Scientist: The surface this minibinder covers is one face of a helix and the neighbouring strands of a Cthe-2314-like HEPN domain-containing protein from Alphaproteobacteria.

The target sequence is: MTPGATTEPFDDLLVLIGRLTYVWTNTESLLIHLIAGLSRTDKETATVIFLTLNTTRARVDLVERLAKLDRTPDAERKRVLDLTHEFSKLAALRNHYAHSIYSFDEEKGEVRTIMMRIADRKQDIRVGKTRAIDAEAIAEIEDNIARIASLNMRFWGIIRAFSYPV

The 64-residue binder starts as: GITLEEIYILWFMMFFAKAKAVVDEIVGNGLNLSDEEVEERLFQAVREAKAVREKLLAEYEAEQ

Structure prediction before any mutation:
């Protein structure tokens, strides 16, 4: 918590959203190790490739195509494709949440309504109703964080199992 | 002028931008921070965004 400062309940929600962003970004970066291993190159080169691709979809597509090369053993291919399948589902879910925010920003009033729903509950909090933190929003974000963290562990399991460059 | 709703929307968007910058720095530089250290940097982003909000609220009140 912030030393010597009063923490508003809405602050905790904002930090939780930041944690979601962190765990997602940290997990997506693990694709670098898969690119390096599957393409039989080093981490530095895989990082350049990863950063050159501008979207999660392009990065996943590359990993899947590399896993499907004939040289990739069947067991390795299956584990990688199972992993990228689950990652793509979480990417779609995360993008839905983020796109809902941005779409509502572009849809006049609708965006303000979603942010107003968070801000409305924040306004309830700001008038001294800290107990009015939107429990549904909190639980949804916490669930997403947990699912991404679980997938992060699966990424590391595969990286270790196949000795991908670290 | 700017409405109260718009001030809170701008505040939220400012926080999101600052939080993303924090995350990009940590991940992009390969920093090995504890969960507590990451959380503290995110609270700093909250404080910075709140400072912007307070300036906007003061301007709103002056224009009433």
């Amino acid at each position: 918590m912030t030393p010597g400062a009063t923490t508003e309940p809405f602050d905790d929600l904002l930090v939780l959203i930041g944690r979601l962003t962190y765990v997602w970004t940290n997990t997506e970066s693990l694709l670098i190790h898969l690119i390096a291993g599957l393409s039989r190159t080093d981490k530095e080169t895989a990082t350049v490739i990863f950063l050159t691709l501008n979207t999660t979809r392009a990065r996943v597509d590359l990993v899947e195509r590399l896993a499907k090369l004939d040289r990739t053993p069947d067991a390795e291919r299956k584990r990688v494709l199972d992993l990228t399948h689950e990652f793509s589902k979480l990417a779609a879910l995360r993008n839905h949440y983020a796109h809902s925010i941005y779409s509502f920003d572009e849809e006049k009033g609708e965006v303000r309504t979603i942010m107003m729903r968070i801000a409305d509950r924040k306004q309830d909090i700001r008038v001294g109703k800290t107990r009015a933190i939107d429990a549904e929003a909190i639980a949804e974000i916490e669930d997403n964080i947990a699912r991404i963290a679980s997938l992060n562990m699966r990424f590391w399991g595969i990286i270790r199992a196949f000795s991908y460059p670290v | 002028g700017i409405t109260l709703e718009e001030i809170y929307i701008l505040w939220f968007m400012m926080f999101f931008a600052k939080a993303k910058a924090v995350v990009d720095e940590i991940v992009g530089n390969g920093l090995n921070l504890s969960d507590e250290e990451v959380e503290e940097r995110l609270f700093q982003a909250v404080r910075e965004a709140k400072a912007v909000r307070e300036k906007l609220l003061a301007e709103y009140e002056a224009e009433q």

How do they meet?

Colleague: Two binder helices lie along the target helix, around its D11, L14 and Y22, and the first also reaches the strands. Every structure and effect here is a model's prediction, with no experimental test behind it.

Scientist: What does F43K do in the binder's second helix?

Colleague: It scores above the start and becomes the parent sequence, on which further mutations are made. Phenylalanine touches target M1 and V15, while lysine keeps only V15. The binder shifts, bringing its F12 against target Y102 and breaking the salt bridge from its R53 to target E8. Lysine may suit this edge because its hydrocarbon stem can cover valine while its charge stays in water.

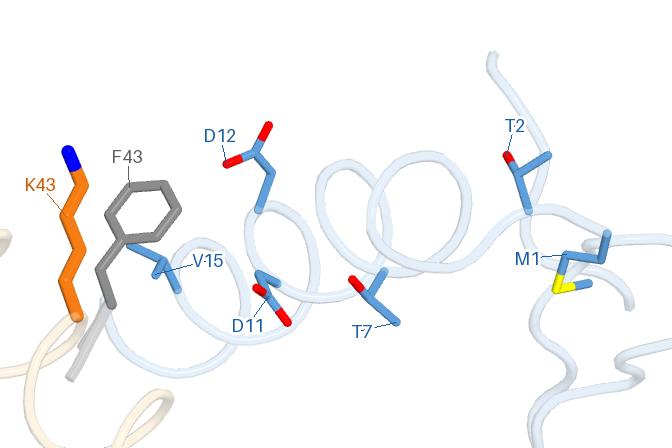
F43K near target M1 and V15, with the old side chain gray, the new one orange and target residues blue. Only one of the repeated predictions is pictured each time, with dashes for its possible hydrogen bonds; only those that persist from model to model count as bonds in the text.

Scientist: And F12G, in the first helix?

Colleague: That is predicted to be deleterious. The ring rests on target L14 and Y102, and glycine holds neither. In this sequence, nothing appears to make up for the lost packing.

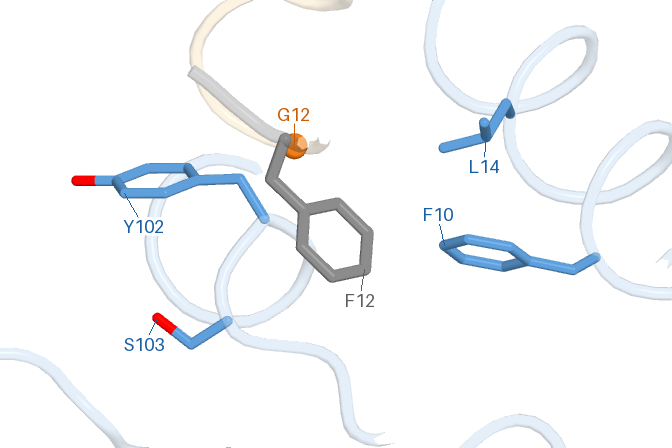
F12G beside target F10, L14 and Y102.

Scientist: What about Y8L, a turn earlier?

Colleague: It scores below the parent sequence. Tyrosine lies against target F104 and hydrogen-bonds to E106, whereas leucine meets target V111 as the binder moves. Losing both ring and hydroxyl probably loosens this end, so tyrosine stays.

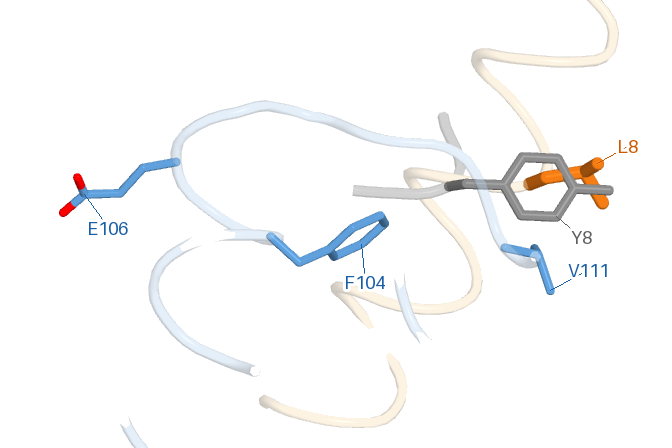
Y8L with target F104, E106 and V111.

Scientist: How does V46P fare in the second helix?

Colleague: It scores far below the parent sequence. Valine contacts target D11 and L14; proline keeps only D11, and binder K50 loses its salt bridge to that aspartate. Proline lacks the backbone hydrogen a helix uses for bonding, so it may also distort this segment.

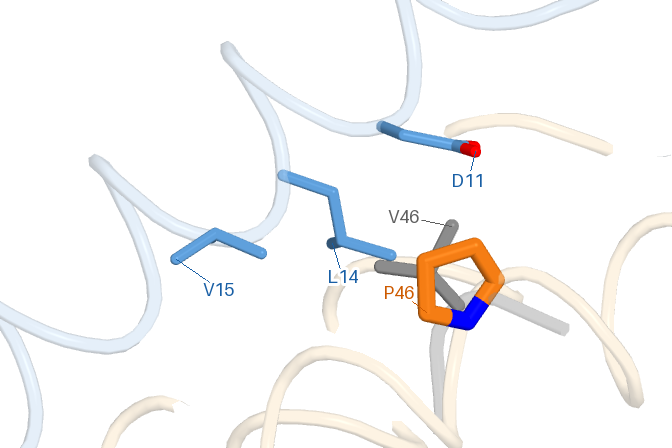
V46P facing target D11, L14 and V15.

Scientist: Suppose Y8L, F16Y and K50E come together?

Colleague: The combination is predicted to be strongly deleterious, and the binder cannot be placed reliably. In the parent sequence, Y8 bonds to target E106, F16 touches target I17, A98 and Y102, and K50 pairs with target D11. Glutamate could turn that last attraction into repulsion, but this variant cannot apportion the blame.

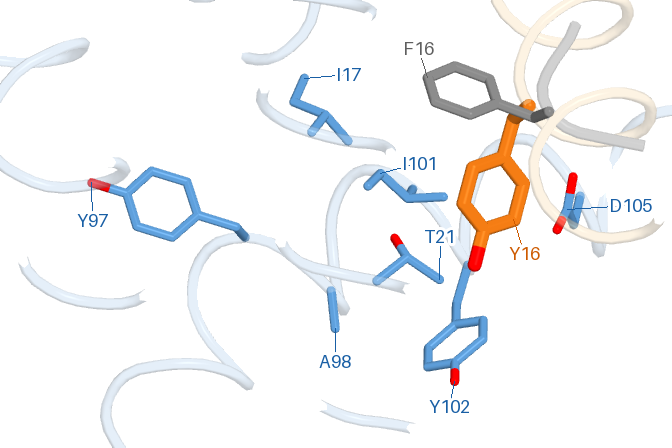
F16Y within the triple variant, near target I17, A98 and Y102.

Scientist: And F16Y alone?

Colleague: It is predicted to be neutral and is not kept. The first-helix ring gives up its packing against target I17, A98 and Y102 and merely grazes T21, A98 and H99. That suggests the triple variant suffers from its other mutations or from their combination.

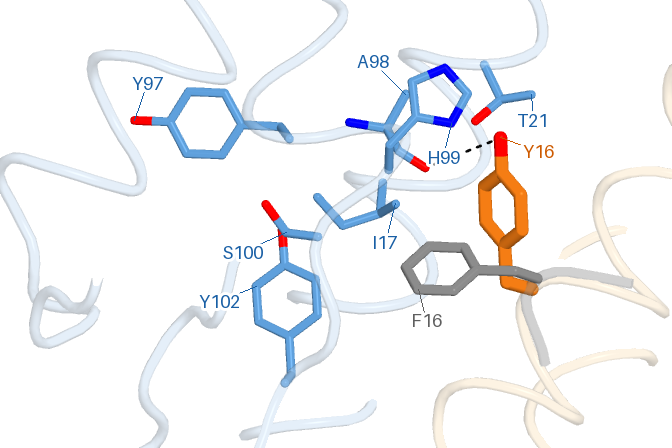
F16Y among target I17, T21, A98, H99 and Y102.

Scientist: What happens with V46E?

Colleague: The variant scores below the parent sequence. Glutamate trades valine's contact with target L14 for V15 and puts a negative charge beside target D11. The binder shifts, and its F12 leaves target Y102. Repulsion between the two acids is a likely cause.

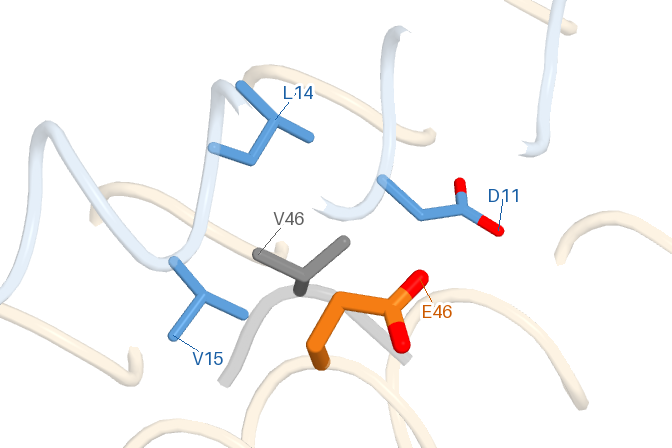
V46E beside target D11, L14 and V15.

Scientist: Back in the first helix, what about W11Y?

Colleague: This mutation is predicted to be beneficial and joins F43K in the parent sequence. Tryptophan leans on target F10 and L14. Tyrosine keeps L14 and hydrogen-bonds to target D11, while binder F16 also reaches L14. A ring with a polar tip seems well matched to a spot where nonpolar surface borders an acid.

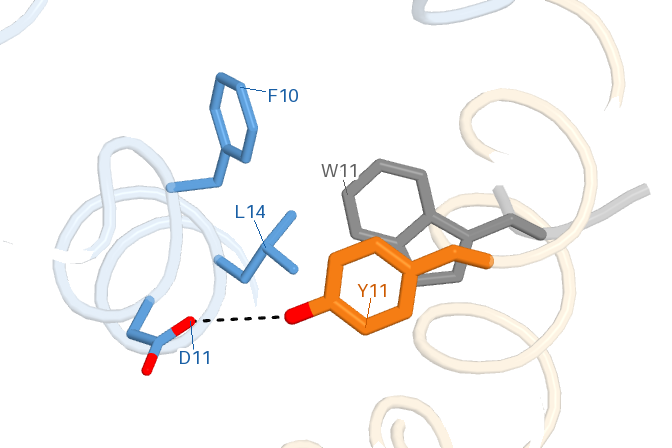
W11Y with target F10, D11 and L14.

Scientist: And F15L, one turn along?

Colleague: It scores far below the parent sequence. Phenylalanine sits against target L14, and with leucine there is no dependable placement of the binder. Leucine's branched shape may fit poorly, but the original contact does not explain so large a drop.

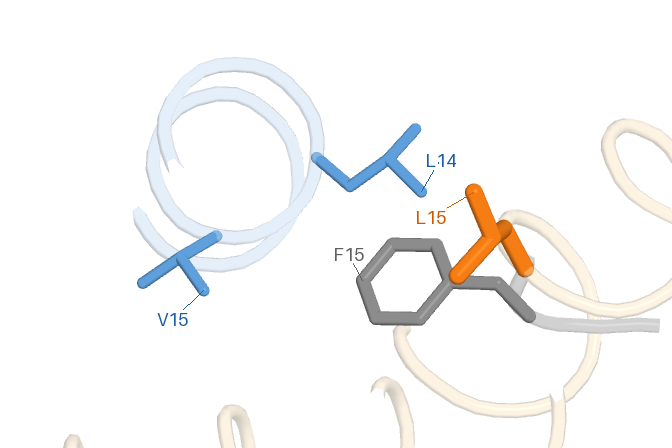
F15L overlaid on the parent sequence's pose, near target L14 and V15.

Scientist: What does V23F do further down that helix?

Colleague: It is predicted to be strongly deleterious. Valine nestles among target T21, Y22 and T25, while phenylalanine reaches G18 and leaves T25. Binder V27 loses target Y22 and N26, and binder E39 loses target V15. The larger ring probably props its neighbours away from the surface.

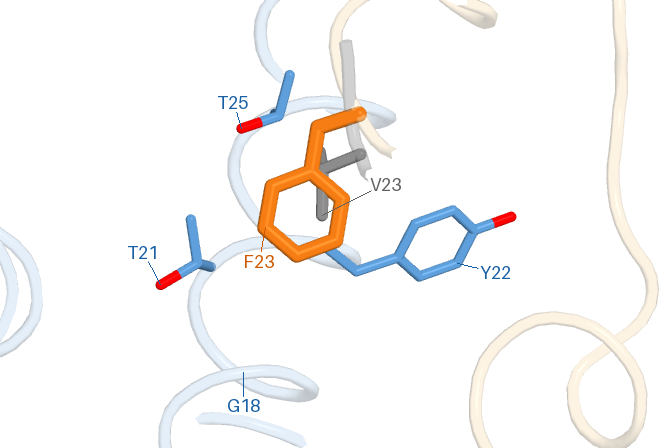
V23F against target G18, T21, Y22 and T25.

Scientist: How about L42F in the second helix?

Colleague: It scores about level with the parent sequence, so leucine stays. The ring adds target V15 and Y22 to leucine's contacts with G18 and R19. However, the binder shifts, separating its F16 from target I17 and its E39 from target V15. The gains and losses may cancel.

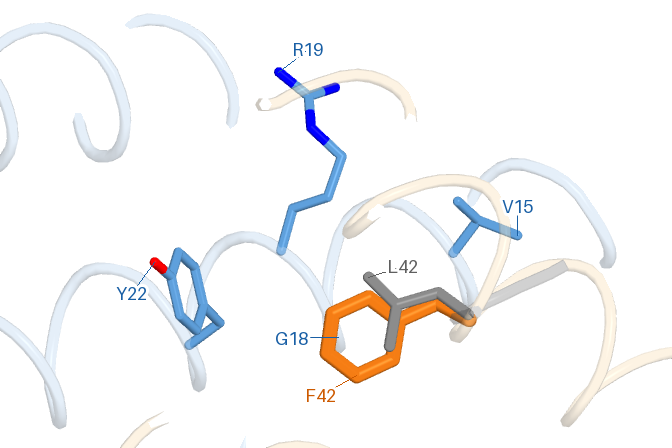
L42F with target V15, G18, R19 and Y22.

Scientist: What about F16L?

Colleague: It scores above the parent sequence and is carried forward. Phenylalanine touches target L14, I17 and Y102, yet leucine has no consistent partner. Instead, binder Y11 gains target F10, and binder F12 gains target I101. Removing the ring may let these neighbours settle more closely.

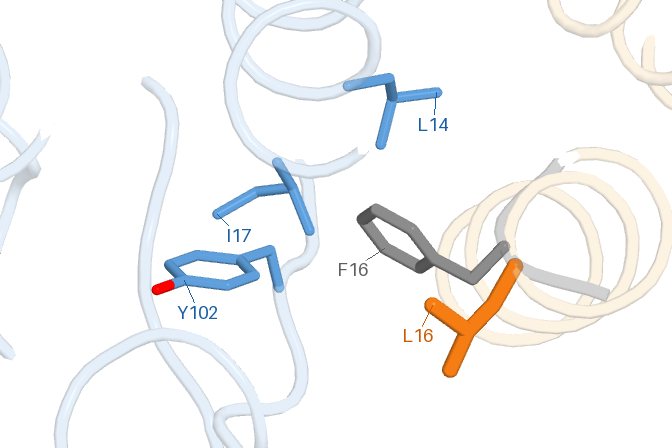
F16L near target L14, I17 and Y102.

Scientist: What if V27L, K43M and V46A are combined?

Colleague: Together they are predicted to be highly deleterious, leaving the binding arrangement uncertain. In the parent sequence, V27 fits against target Y22, T25 and N26, K43 against target V15, and V46 against target D11. Enlarging one valine, shrinking another and removing a charge could unsettle both helices, but no single cause is isolated.

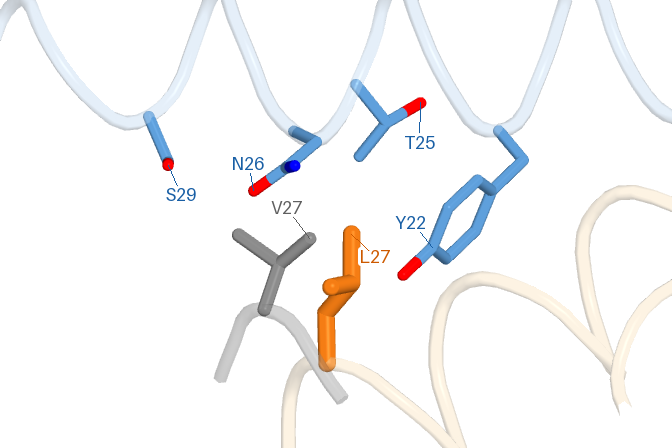
V27L within the triple variant, beside target Y22, T25, N26 and S29.

Scientist: And M13Q in the first helix?

Colleague: The prediction is neutral, and the parent sequence is unchanged. Neither methionine nor glutamine makes lasting contact with the target, which probably explains why the added polarity matters little.

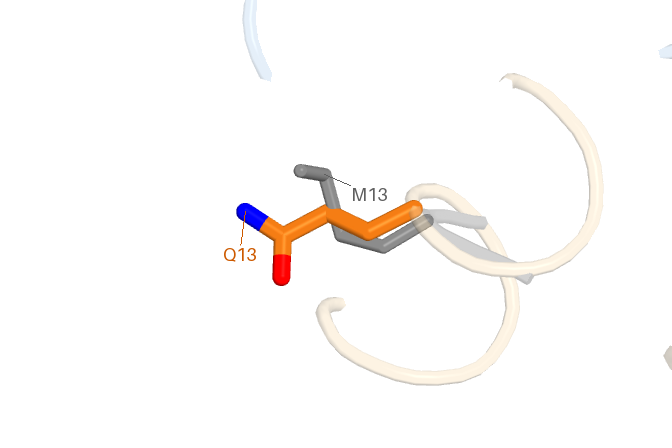
M13Q, with no target residue close enough to draw.

Scientist: How does V23Q fare?

Colleague: It scores far below the parent sequence. Of valine's target partners T21, Y22 and T25, glutamine retains only T25, and binder V27 loses target Y22, T25 and N26. Taken with V23F, this suggests the site needs a compact nonpolar side chain.

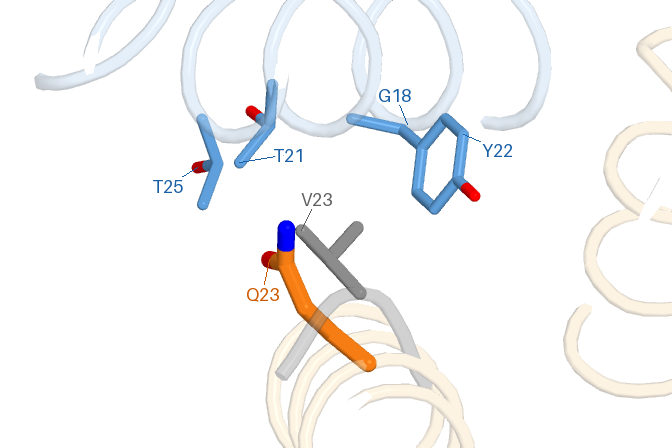
V23Q facing target G18, T21, Y22 and T25.

Scientist: What does F12A do?

Colleague: It is predicted to be neutral and is not adopted. Alanine keeps target L14 and Y102 and exchanges I101 for F10. Binder I9 gains target S103, and binder L16 gains target Y102. At target D11, binder R53 forms a salt bridge while binder K50 loses its packing. Here the other residues seem able to compensate for the missing ring.

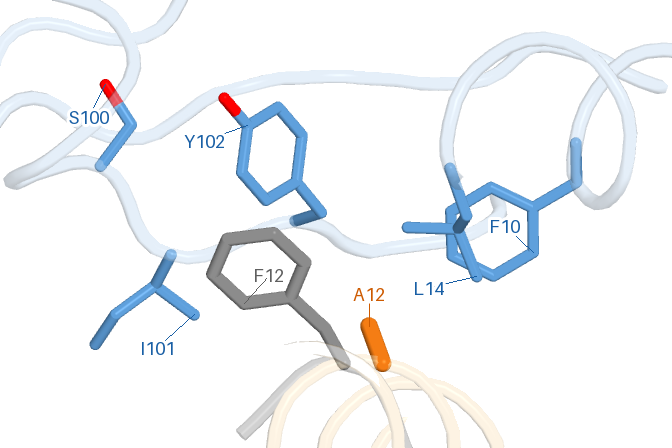
F12A among target F10, L14, I101 and Y102.

Scientist: And V38Y in the second helix?

Colleague: That variant scores far below the parent sequence. Tyrosine preserves valine's contact with target Y22 and adds packing and a backbone hydrogen bond at target G18. But binder V27 loses target Y22 and N26, and binder E39 loses target V15. As with V23F, extra bulk near target Y22 appears to cost more than it gains.

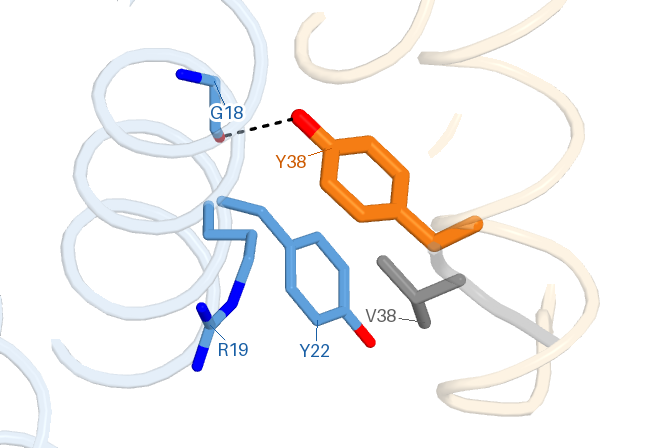
V38Y beside target G18, R19 and Y22.

Scientist: What about F12Y?

Colleague: It scores on a par with the parent sequence, which stays as it is. Both rings contact target L14, I101 and Y102. The hydroxyl adds a hydrogen bond to the backbone of target S100, perhaps worth no more than the bonds to water it replaces.

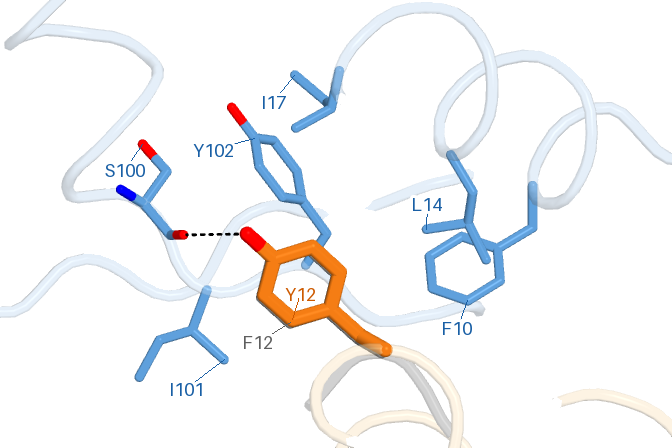
F12Y with target L14, S100, I101 and Y102.

Scientist: What happens when F12G, M13Q and F15A come together?

Colleague: The set is predicted to be beneficial and gives the new parent sequence. Binder F12 covers target L14, I101 and Y102, whereas glycine only brushes F10 and L14. Binder Q13 grazes target I101, and alanine at 15 keeps target L14 but loses G18. Binder E39 leaves target V15, but binder I9 gains target S103, and binder L16 gains target L14 and I17.

Removing two rings together may let the first helix lie closer. No mutation earns the credit alone: singly, F12G is deleterious in an earlier parent sequence and M13Q is neutral, while F15A appears only in this set.

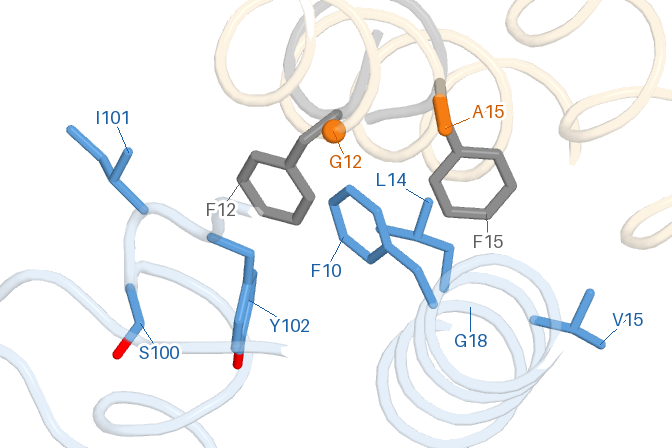
F12G and F15A near target F10, L14, G18, I101 and Y102.

Scientist: Which design comes out best overall?

Colleague: That one, which scores far above the start and has a confidently predicted interface. It carries W11Y, F12G, M13Q, F15A, F16L and F43K.

Its sequence is: GITLEEIYILYGQMALAKAKAVVDEIVGNGLNLSDEEVEERLKQAVREAKAVREKLLAEYEAEQ

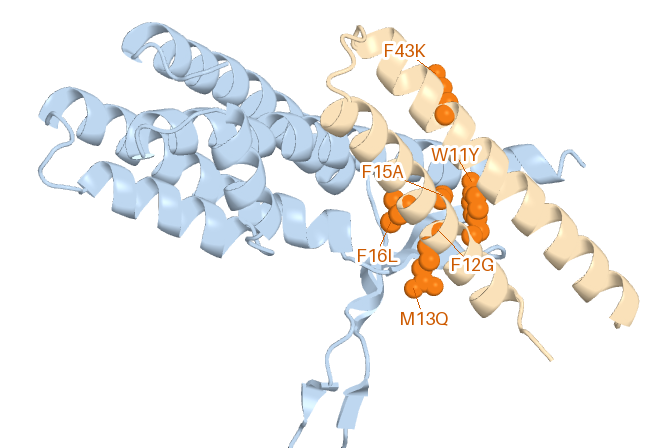
The whole final complex, with the target pale blue, the binder pale orange and side chains that differ from the start as orange spheres.

Scientist: So what does this target want from a binder?

Colleague: At one end, the predictions favor tyrosines at binder positions 8 and 11, which pack around target F10 and hydrogen-bond to target E106 and D11 respectively. They also favor positive partners for target D11, supplied by binder K50 and R53.

In the middle, they favor modest side chains: binder I9 on target S103, and binder A15 and L16 over target L14, accompanied by G12 and Q13 in the binder. Shrinking positions 12 and 15 depends on the residue and its context, as F12G alone and F15L show. On the second helix, L42 covers target G18 and R19, K43 lies on target V15, and V46 spans target D11, L14 and V15.

At the other end, the predictions favor valines at binder positions 23, 27 and 38 around target Y22. They argue against large rings at 23 or 38, glutamine at 23, leucine at 8, and proline or an acid at 46. A new contact is not expected to help if it displaces the packing around it.